Target: a leucine-rich repeat (LRR) domain-containing protein from Oryzeae, annotated as disease resistance R13L4/SHOC-2-like: MEVLGKLPHLASLRLWKDSFQGEEIIFHFQQGLFPSLVMLELSDQDGLKSFTFMNGALPRLQSLYVENCIHVDNNGFSGMSFLTSLKEVMLKGDYNNKFMDNLRTQLTQNQNQPILKWAST
Starting binder, a 92-residue minibinder: SYNVDVTAEAEPDPDDPNYVIAPITISVDGEKVLSPFGPKIKYSNPVTDGDARVSEIIRDGNISTVFILITVTLEDGEVKERTMVLEIEELN

A model of the two together, with the target as the first chain:
């Protein structure tokens, strides 16, 4: 059985808001997390403030898709340079300019030179 | 081709009672294949109790969509609920 070679490589994480407000959500991706994951999607995370990648987290992640997480702090993405396989970041939604500038800066520090795509409303 | 299963927990953060830690474990055919992960959620009042459970799994071919209900009780007695949706696709 080749169980380790068959790990899921796509996860879509979506938190549905049911008119509730005020909660703040933080994701922290520790070293060694999701060793086979190739694609991660975050959608409609109204309360998401930040997500942080530690060195060694998501070592095979190639694509990060973020839809309608428009309340992320201006420095909410942290450790993007540690995503050593990252090829693409796709954003969908109306993100503010400071957030976009900070994200672009982090991606320029990523040695894999991932492409940033942004589809605003 | 494999049976993807998910378990979830939610507990007040012992270091900061305004937060809940909600670890999620993904298993394939009964074997844990991904390290636990999950959000840390900050609430407006200290949290006294937390719970998480899988409320629904929808399976369509190689895609499993998992609904996780997180329920939190605040110090003032207010109960708050959120649903986290996790979509897992298996590749060949």
């Amino acid at each position: 059985m080749e169980v380790l070679g068959k790990l899921p490589h796509l996860a879509s994480l979506r938190l549905w808001k049911d008119s509730f407000q005020g909660e703040e959500i933080i994701f922290h991706f520790q070293q060694g997390l999701f060793p086979s994951l190739v694609m991660l999607e975050l959608s409609d995370q109204d309360g998401l403030k930040s997500f942080t990648f530690m060195n060694g987290a998501l070592p095979r992640l190639q694509s990060l898709y973020v839809e309608n997480c428009i309340h992320v702090d201006n420095n909410g993405f942290s450790g993007m340079s540690f995503l050593t396989s990252l090829k693409e970041v796709m954003l969908k939604g109306d993100y503010n300019n400071k957030f976009m500038d900070n994200l672009r800066t982090q991606l320029t520090q990523n040695q894999n030179q991932p492409i940033l795509k942004w589809a605003s409303t | 081709s494999y049976n993807v299963d998910v378990t979830a927990e939610a507990e007040p953060d012992p270091d900061d009672p305004n937060y809940v830690i909600a670890p999620i474990t993904i298993s394939v055919d009964g074997e844990k294949v991904l390290s636990p992960f999950g959000p840390k959620i900050k609430y407006s009042n200290p949290v006294t109790d937390g719970d998480a459970r899988v409320s629904e799994i929808i399976r369509d071919g190689n895609i499993s969509t998992v609904f996780i209900l997180i329920t939190v009780t605040l110090e003032d007695g207010e109960v708050k609920e959120r649903t986290m949706v996790l979509e897992i696709e298996e590749l060949n």

Structures and binding changes alike are computed: a structure prediction model rates the interface of each variant, and nothing here has been measured.

## Round 1: positions 2, 35 and 43

The replacements are tyrosine 2 to proline, serine 35 to isoleucine and tyrosine 43 to isoleucine, all in binder loops. Together they are predicted to be strongly damaging, so the baseline stays as it is. In the starting design, Tyr2 rests on the target's Lys6 and Tyr43 on its Glu23, while Ser35 only comes near Leu33. The model cannot place the variant reliably, so its contacts cannot be compared. Losing two aromatic side chains at the edge may contribute, but no single replacement can be blamed.

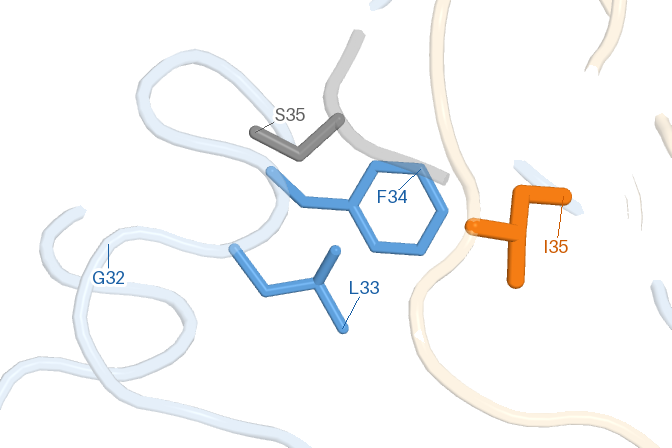
Serine 35 to isoleucine, with the variant laid onto the earlier design's pose, near target Gly32, Leu33 and Phe34; the old side chain is gray, the new one orange and the target's residues blue. Throughout, dashed lines are the polar contacts of just the one model drawn; a bond that most other predictions lack is treated as absent in the text.

## Round 2: positions 82, 86 and 91

Three replacements fall on binder strand 7: arginine 82 to glutamate, leucine 86 to methionine and leucine 91 to aspartate. Predicted binding is stronger, and all three enter the baseline. Arg82 had paired with the target's Glu23. Glu82 instead forms a salt bridge with target Lys17, packs against Phe20 and Gln21, and hydrogen-bonds through its side chain to the backbone of Gln21 and Gly22. Met86 moves from Leu13 to Leu15, and Asp91 keeps touching His9 while adding a backbone pairing with it. The whole pose shifts, and Tyr43 now sits on Gly22. Glutamate's charge probably suits Lys17, though the gain belongs to the set.

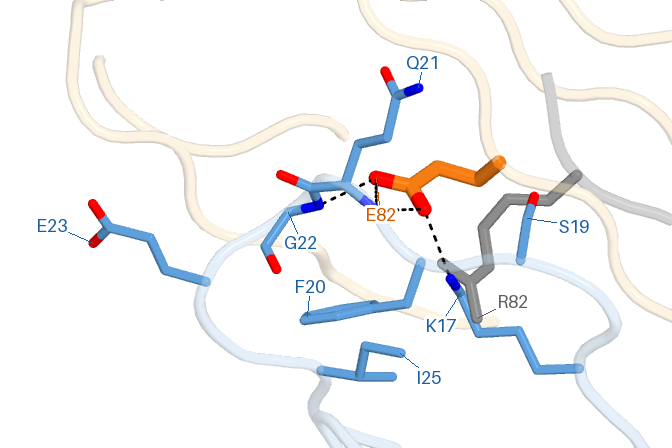
Arginine 82 to glutamate, with target Lys17, Phe20, Gln21 and Gly22 among the residues drawn.

## Round 3: positions 80, 84 and 87

Strand 7 changes again, with lysine 80 to glutamate, methionine 84 to lysine and glutamate 87 to aspartate. The trio is predicted to bind far worse and is dropped. In the baseline, Lys80 lies on the target's Gln21, Met84 on Leu15 and Phe27, and Glu87 on Arg14 and Trp16, with a salt bridge to Arg14. No reliable placement emerges for the variant, so the lost contacts cannot be traced. A charged lysine is probably a poor match for oily Leu15 and Phe27.

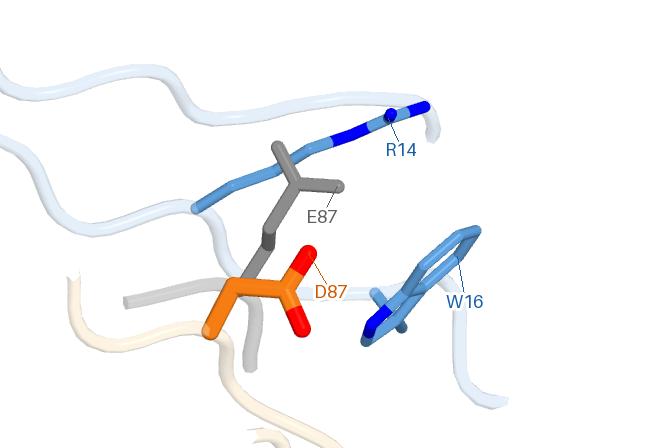
Glutamate 87 to aspartate, beside target Arg14 and Trp16.

## Round 4: positions 19, 85 and 87

Here tyrosine 19 becomes arginine, valine 85 becomes lysine and glutamate 87 becomes leucine. Predicted affinity is lower, and the baseline stands. Position 19 sits at the fringe either way, near the target's Ile26. Lys85 keeps valine's backbone pairing with Trp16 and its packing there. Leu87 also keeps its pairing with Arg14 and its packing on Arg14 and Trp16, but the salt bridge to Arg14 is gone. That lost charge pair is a likely contributor.

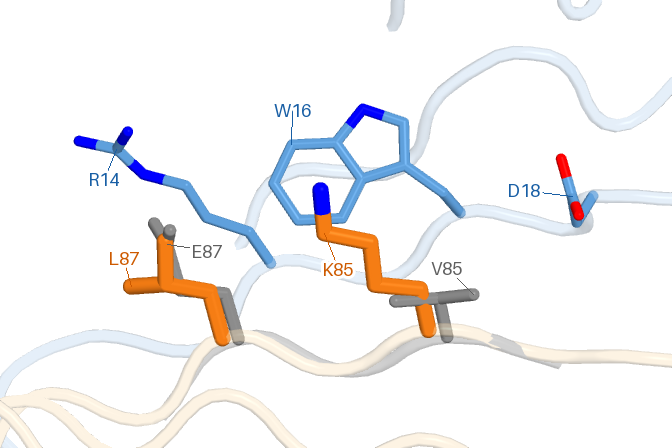
Glutamate 87 to leucine and valine 85 to lysine, with target Arg14, Trp16 and Asp18.

## Round 5: positions 43 and 80

The pair is tyrosine 43 to threonine and lysine 80 to tyrosine. It is predicted to destabilize the complex, and neither replacement is kept. Tyr80 still packs against the target's Gln21, as Lys80 did. Thr43 gives up the contact with Gly22 and only approaches Glu23. The smaller threonine probably covers less of this edge, even though Met86 gains a contact with Leu13.

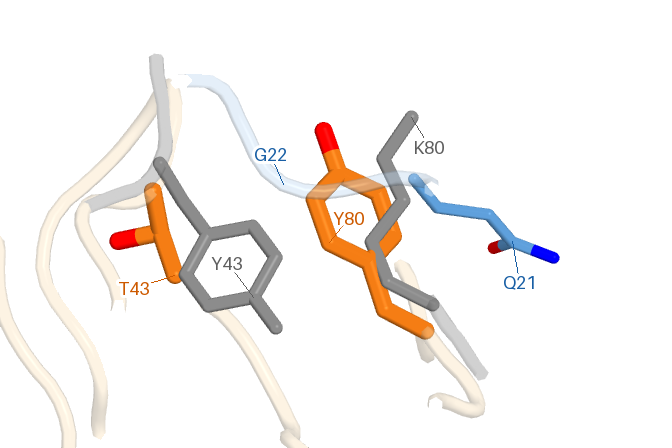
Lysine 80 to tyrosine and tyrosine 43 to threonine, near target Gln21 and Gly22.

## Round 6: positions 36 and 43

Proline 36 to glutamate joins tyrosine 43 to isoleucine. The pair is predicted to be severely damaging, leaving the baseline unchanged. Neither new side chain holds a lasting contact with the target: Pro36 had been near Gln30, and Tyr43 on Gly22. Elsewhere, Ile26 leaves Phe34, Lys42 loses its backbone pairing with Glu23, and Lys80 leaves Gln21. New contacts from Phe37 to Phe29 and from Ile88 to Leu10 do not make up for this. Isoleucine lacks tyrosine's aromatic ring, which may matter, but the two effects cannot be separated.

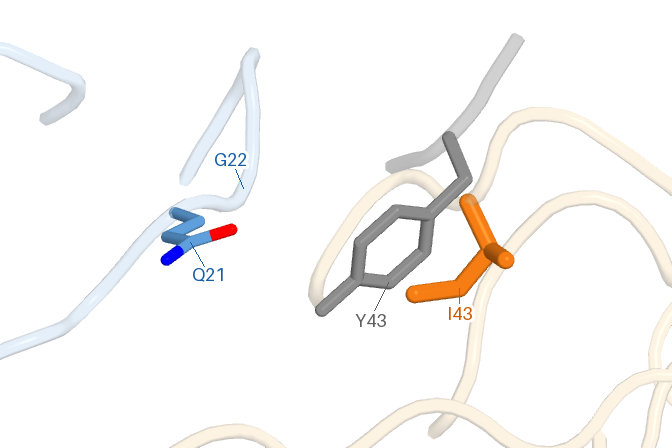
Tyrosine 43 to isoleucine, near target Gln21 and Gly22.

## Round 7: positions 42, 80 and 90

This round combines lysine 42 to glutamine, lysine 80 to arginine and glutamate 90 to arginine. Predicted binding is much weaker, so none is carried forward. Gln42 retains the backbone pairing with the target's Glu23 and Glu24 and still packs on Glu24. Arg80 loses its firm contact with Gln21, and Arg90 stays as peripheral as Glu90 was. These small changes do not explain so large a drop, though losing lysine's positive charge beside two glutamates may play a part.

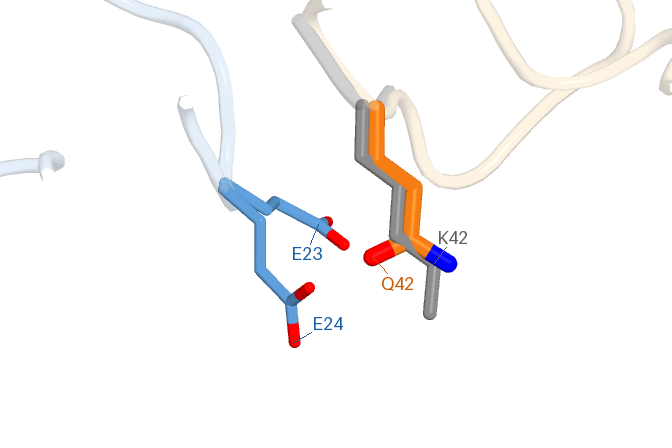
Lysine 42 to glutamine, facing target Glu23 and Glu24.

## Round 8: positions 79 and 84

Valine 79 to glutamate is tried with methionine 84 to glutamine. The pair is predicted to be advantageous, and both replacements join the baseline. Residue 79 stays at the margin, near the target's Gln21. Gln84 gives up Met84's packing on Leu15 and Phe27, but its side chain hydrogen-bonds to the backbone of Trp16 and packs on Lys17. Glutamine's polar side chain can form a hydrogen bond that methionine's is poorly suited to make, a plausible source of the gain.

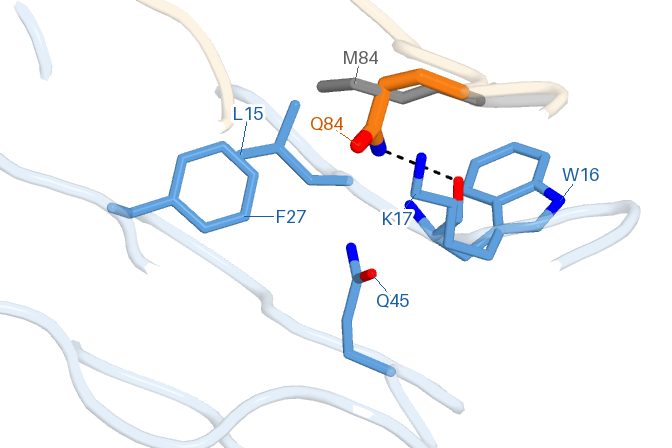
Methionine 84 to glutamine, with target Leu15, Trp16, Lys17, Phe27 and Gln45.

## Round 9: positions 37, 41 and 87

Phenylalanine 37 to glycine, isoleucine 41 to valine and glutamate 87 to glutamine come together. The complex is predicted to be greatly destabilized, and the baseline holds. Phe37 had packed on the target's Leu15, Phe27, Leu33 and Phe34; Gly37 touches nothing steadily. Val41 still packs on Phe20. Gln87 keeps a hydrogen bond to Arg14 but not the salt bridge. Removing a large aromatic side chain from an oily patch is the likeliest main loss, though not an isolated one.

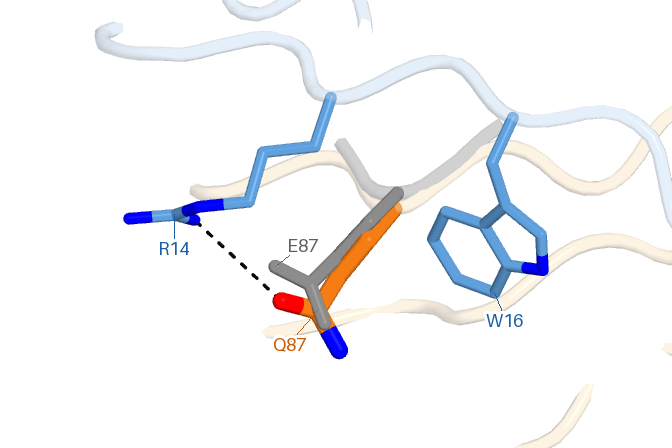
Glutamate 87 to glutamine, beside target Arg14 and Trp16.

## Round 10: positions 35, 83 and 90

The next set is serine 35 to valine, threonine 83 to glutamate and glutamate 90 to leucine. It is predicted to bind better, and all three are carried forward. Val35 lies near the target's Gln30, Gln31 and Leu33. Leu90 now packs on Pro8 and Leu10, where Glu90 had only skirted the surface. Glu83 keeps its backbone pairing with Asp18 and Ser19 but loses Thr83's side-chain hydrogen bond to Ser19 and brings a negative charge close to Asp18. The oily match at position 90 probably helps, and the gain may come in spite of Glu83.

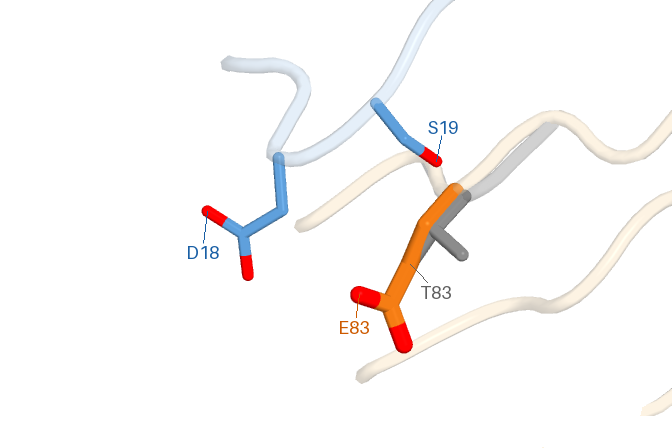
Threonine 83 to glutamate, near target Asp18 and Ser19.

## Round 11: positions 39 and 83

Proline 39 to isoleucine accompanies glutamate 83 back to threonine. Predicted affinity is higher again, and both become part of the baseline. Ile39 packs on the target's Phe27 just as Pro39 did. Thr83 pairs through its backbone with Ser19 alone, and the like charge near Asp18 disappears, which is a reasonable explanation for some of the gain. At a distance, Glu31 now packs on His9, and its side chain hydrogen-bonds to Ser36 and to the backbone of Leu10. Leu90 loses its contact with Leu10.

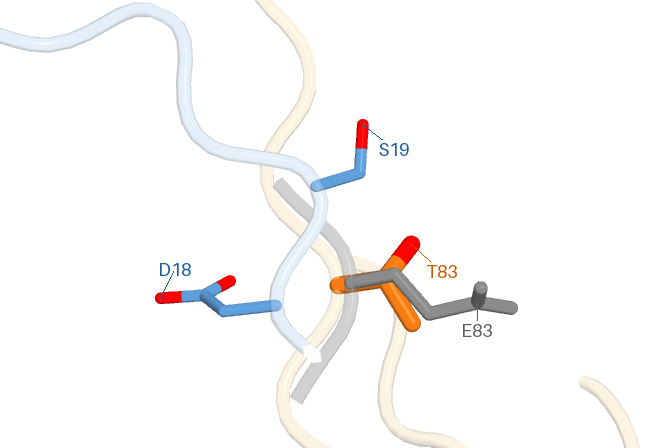
Glutamate 83 to threonine, near target Asp18 and Ser19.

## Round 12: positions 30 and 84

Glycine 30 to tyrosine is paired with glutamine 84 to lysine. The combination is predicted to bind far worse and is set aside. Tyr30 finds no lasting contact, whereas Gly30 lies near the target's Leu7 and Pro8. Lys84 gains a hydrogen bond to Gln45, and Lys42 a salt bridge with Glu24, yet Glu31 leaves His9 and Pro36 loses its backbone hydrogen bond to Gln30. Position 84 is close to Lys17, so a second positive charge may be unwelcome there.

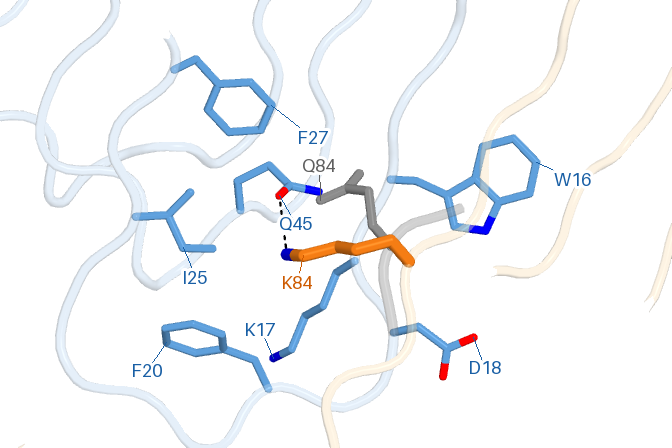
Glutamine 84 to lysine, with target Lys17, Phe27 and Gln45 among the residues drawn.

## Round 13: positions 83, 84 and 87

Threonine 83 to asparagine, glutamine 84 to histidine and glutamate 87 to tyrosine are replaced at once. Predicted binding is drastically weaker, and the baseline is retained. The variant has no dependable pose, so its new contacts remain unknown. What is at stake is clearer: Thr83 pairs with the target's Ser19, and Glu87 has its salt bridge with Arg14. Tyrosine cannot supply that negative charge, a probable part of the loss.

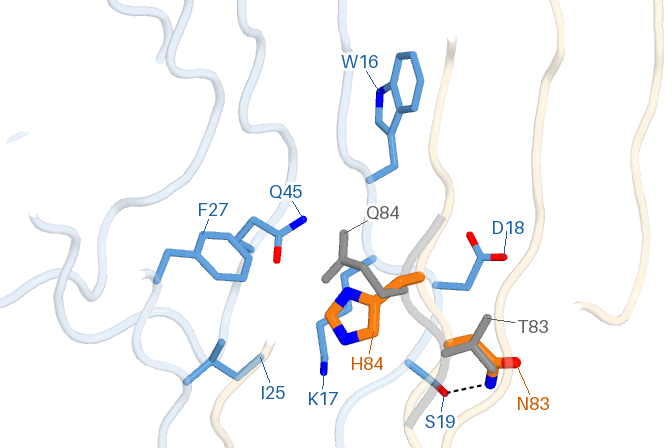
Threonine 83 to asparagine and glutamine 84 to histidine, with target Trp16, Lys17, Asp18 and Ser19 among the residues drawn.

## Round 14: positions 36 and 42

Now proline 36 becomes valine and lysine 42 becomes tyrosine. The pair is predicted to be highly damaging and is not adopted. Val36 loses the backbone hydrogen bond to the target's Gln30. Tyr42 preserves the pairing with Glu23 and Glu24 and packs on both, and Ser44 gains hydrogen bonds to Glu23. Glu31, however, loses its contacts with His9, Leu10 and Ser36. Tyrosine lacks the positive charge that lysine offers these glutamates, which may be one reason.

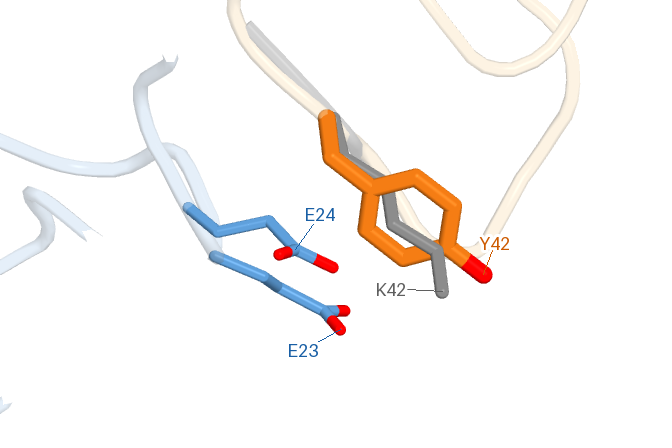
Lysine 42 to tyrosine, facing target Glu23 and Glu24.

## Round 15: positions 36, 82 and 83

Proline 36 to glutamate, glutamate 82 to lysine and threonine 83 to glutamate form the next set. The model expects a much less stable complex, and the baseline remains. Lys82 packs on the target's Phe20 and Ile25 and hydrogen-bonds to Gln45, but gives up Glu82's hydrogen bonds to the backbone of Gln21 and Gly22. Glu83 loses the pairing with Ser19, Glu36 the backbone bond to Gln30, and Glu31 its contacts again. The lost bonds at position 82 probably contribute, alongside the other changes.

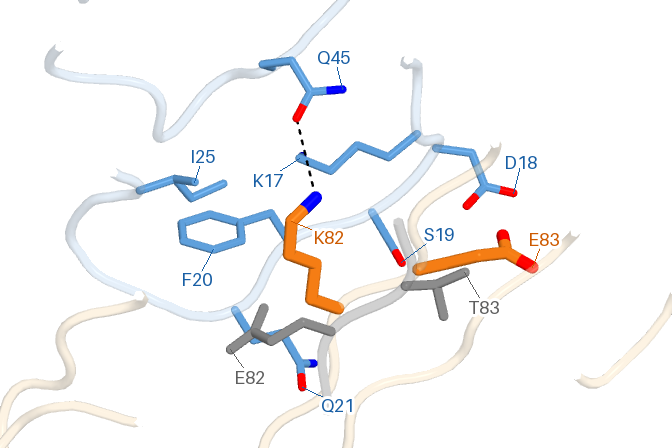
Glutamate 82 to lysine and threonine 83 to glutamate, with target Asp18, Ser19, Phe20, Gln21 and Gln45 among the residues drawn.

## Round 16: positions 31, 81 and 88

Glutamate 31 to aspartate, glutamate 81 to arginine and isoleucine 88 to serine are predicted to be tolerated together, with affinity about unchanged. The baseline is kept. Asp31 still reaches the target's His9, Leu10 and Ser36, and Arg81 keeps the backbone hydrogen bond to Gln21. Ser88 loses the packing on Leu10. Aspartate's matching charge may help preserve the contacts at position 31.

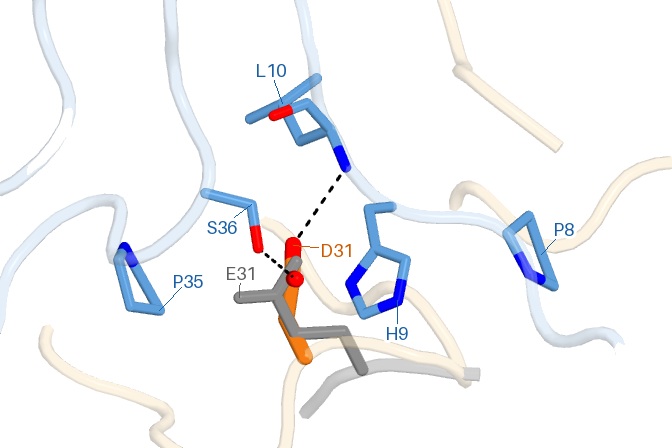
Glutamate 31 to aspartate, with target Pro8, His9, Leu10, Pro35 and Ser36.

## Round 17: positions 43 and 92

With tyrosine 43 to histidine and asparagine 92 to serine, predicted binding is essentially level, and neither replacement is carried forward. His43 stays near the target's Gly22 and Glu23 without tyrosine's firmer packing. Ser92 is as marginal as Asn92. Glu31 leaves His9, while Glu81 gains a backbone pairing with Gln21. Histidine is still aromatic, which may be why this change costs so little.

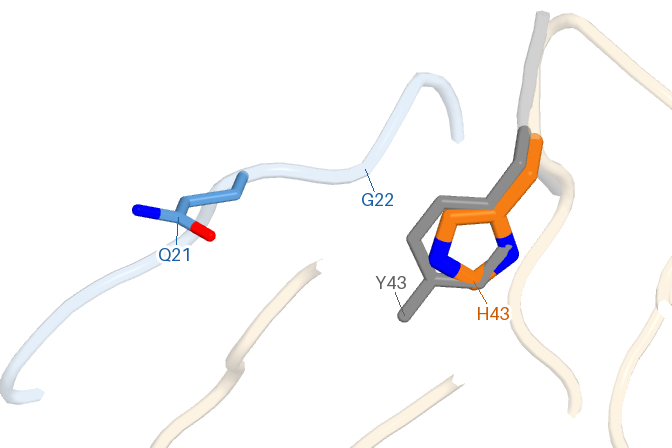
Tyrosine 43 to histidine, near target Gln21 and Gly22.

The best design overall is the baseline set in round 11, predicted to bind far better than the starting binder: SYNVDVTAEAEPDPDDPNYVIAPITISVDGEKVLVPFGIKIKYSNPVTDGDARVSEIIRDGNISTVFILITVTLEDGEEKEETQVMEIELDN

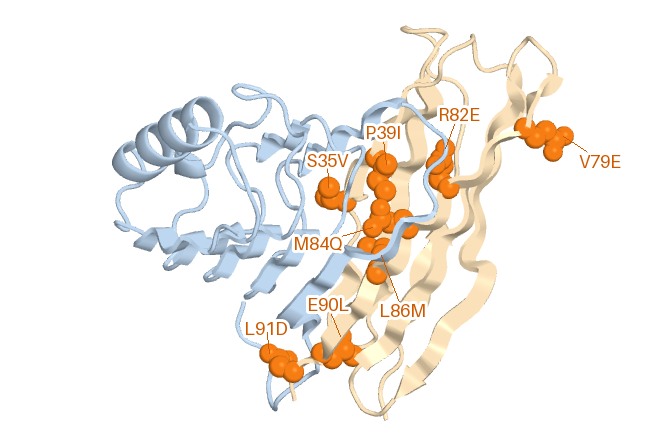
The whole final complex, with the target pale blue, the binder pale orange and the side chains that differ from the start shown as orange spheres.

## What this target wants from a binder

The predictions favor a binder whose strands 4 and 7 pair with the target's edges and whose side chains match each patch. Most replacements came in groups, so these lessons are leanings.

On strand 7, position 87 favors glutamate, facing Arg14: aspartate, leucine, glutamine and tyrosine all appear in losing sets. Position 82 also favors glutamate, which bonds to the backbone of Gln21 and Gly22. Position 84 favors neutral, polar glutamine; lysine fails there twice, in different company. Threonine looks safer than glutamate at 83, near Asp18, and leucine at 90 suits Pro8.

On strand 4, position 37 calls for a large aromatic side chain against Leu15, Phe27, Leu33 and Phe34. Position 42 favors lysine beside Glu23 and Glu24, since glutamine and tyrosine both accompany large losses.

In the loops, proline 36 is best left alone, as every set that replaces it falls sharply. Position 43 favors an aromatic residue, with tyrosine and histidine predicted about equal. An acidic residue at 31 suits His9, Leu10 and Ser36.

What to avoid is extra positive charge near Lys17, negative charge near Asp18, and the loss of bulk over the oily patch.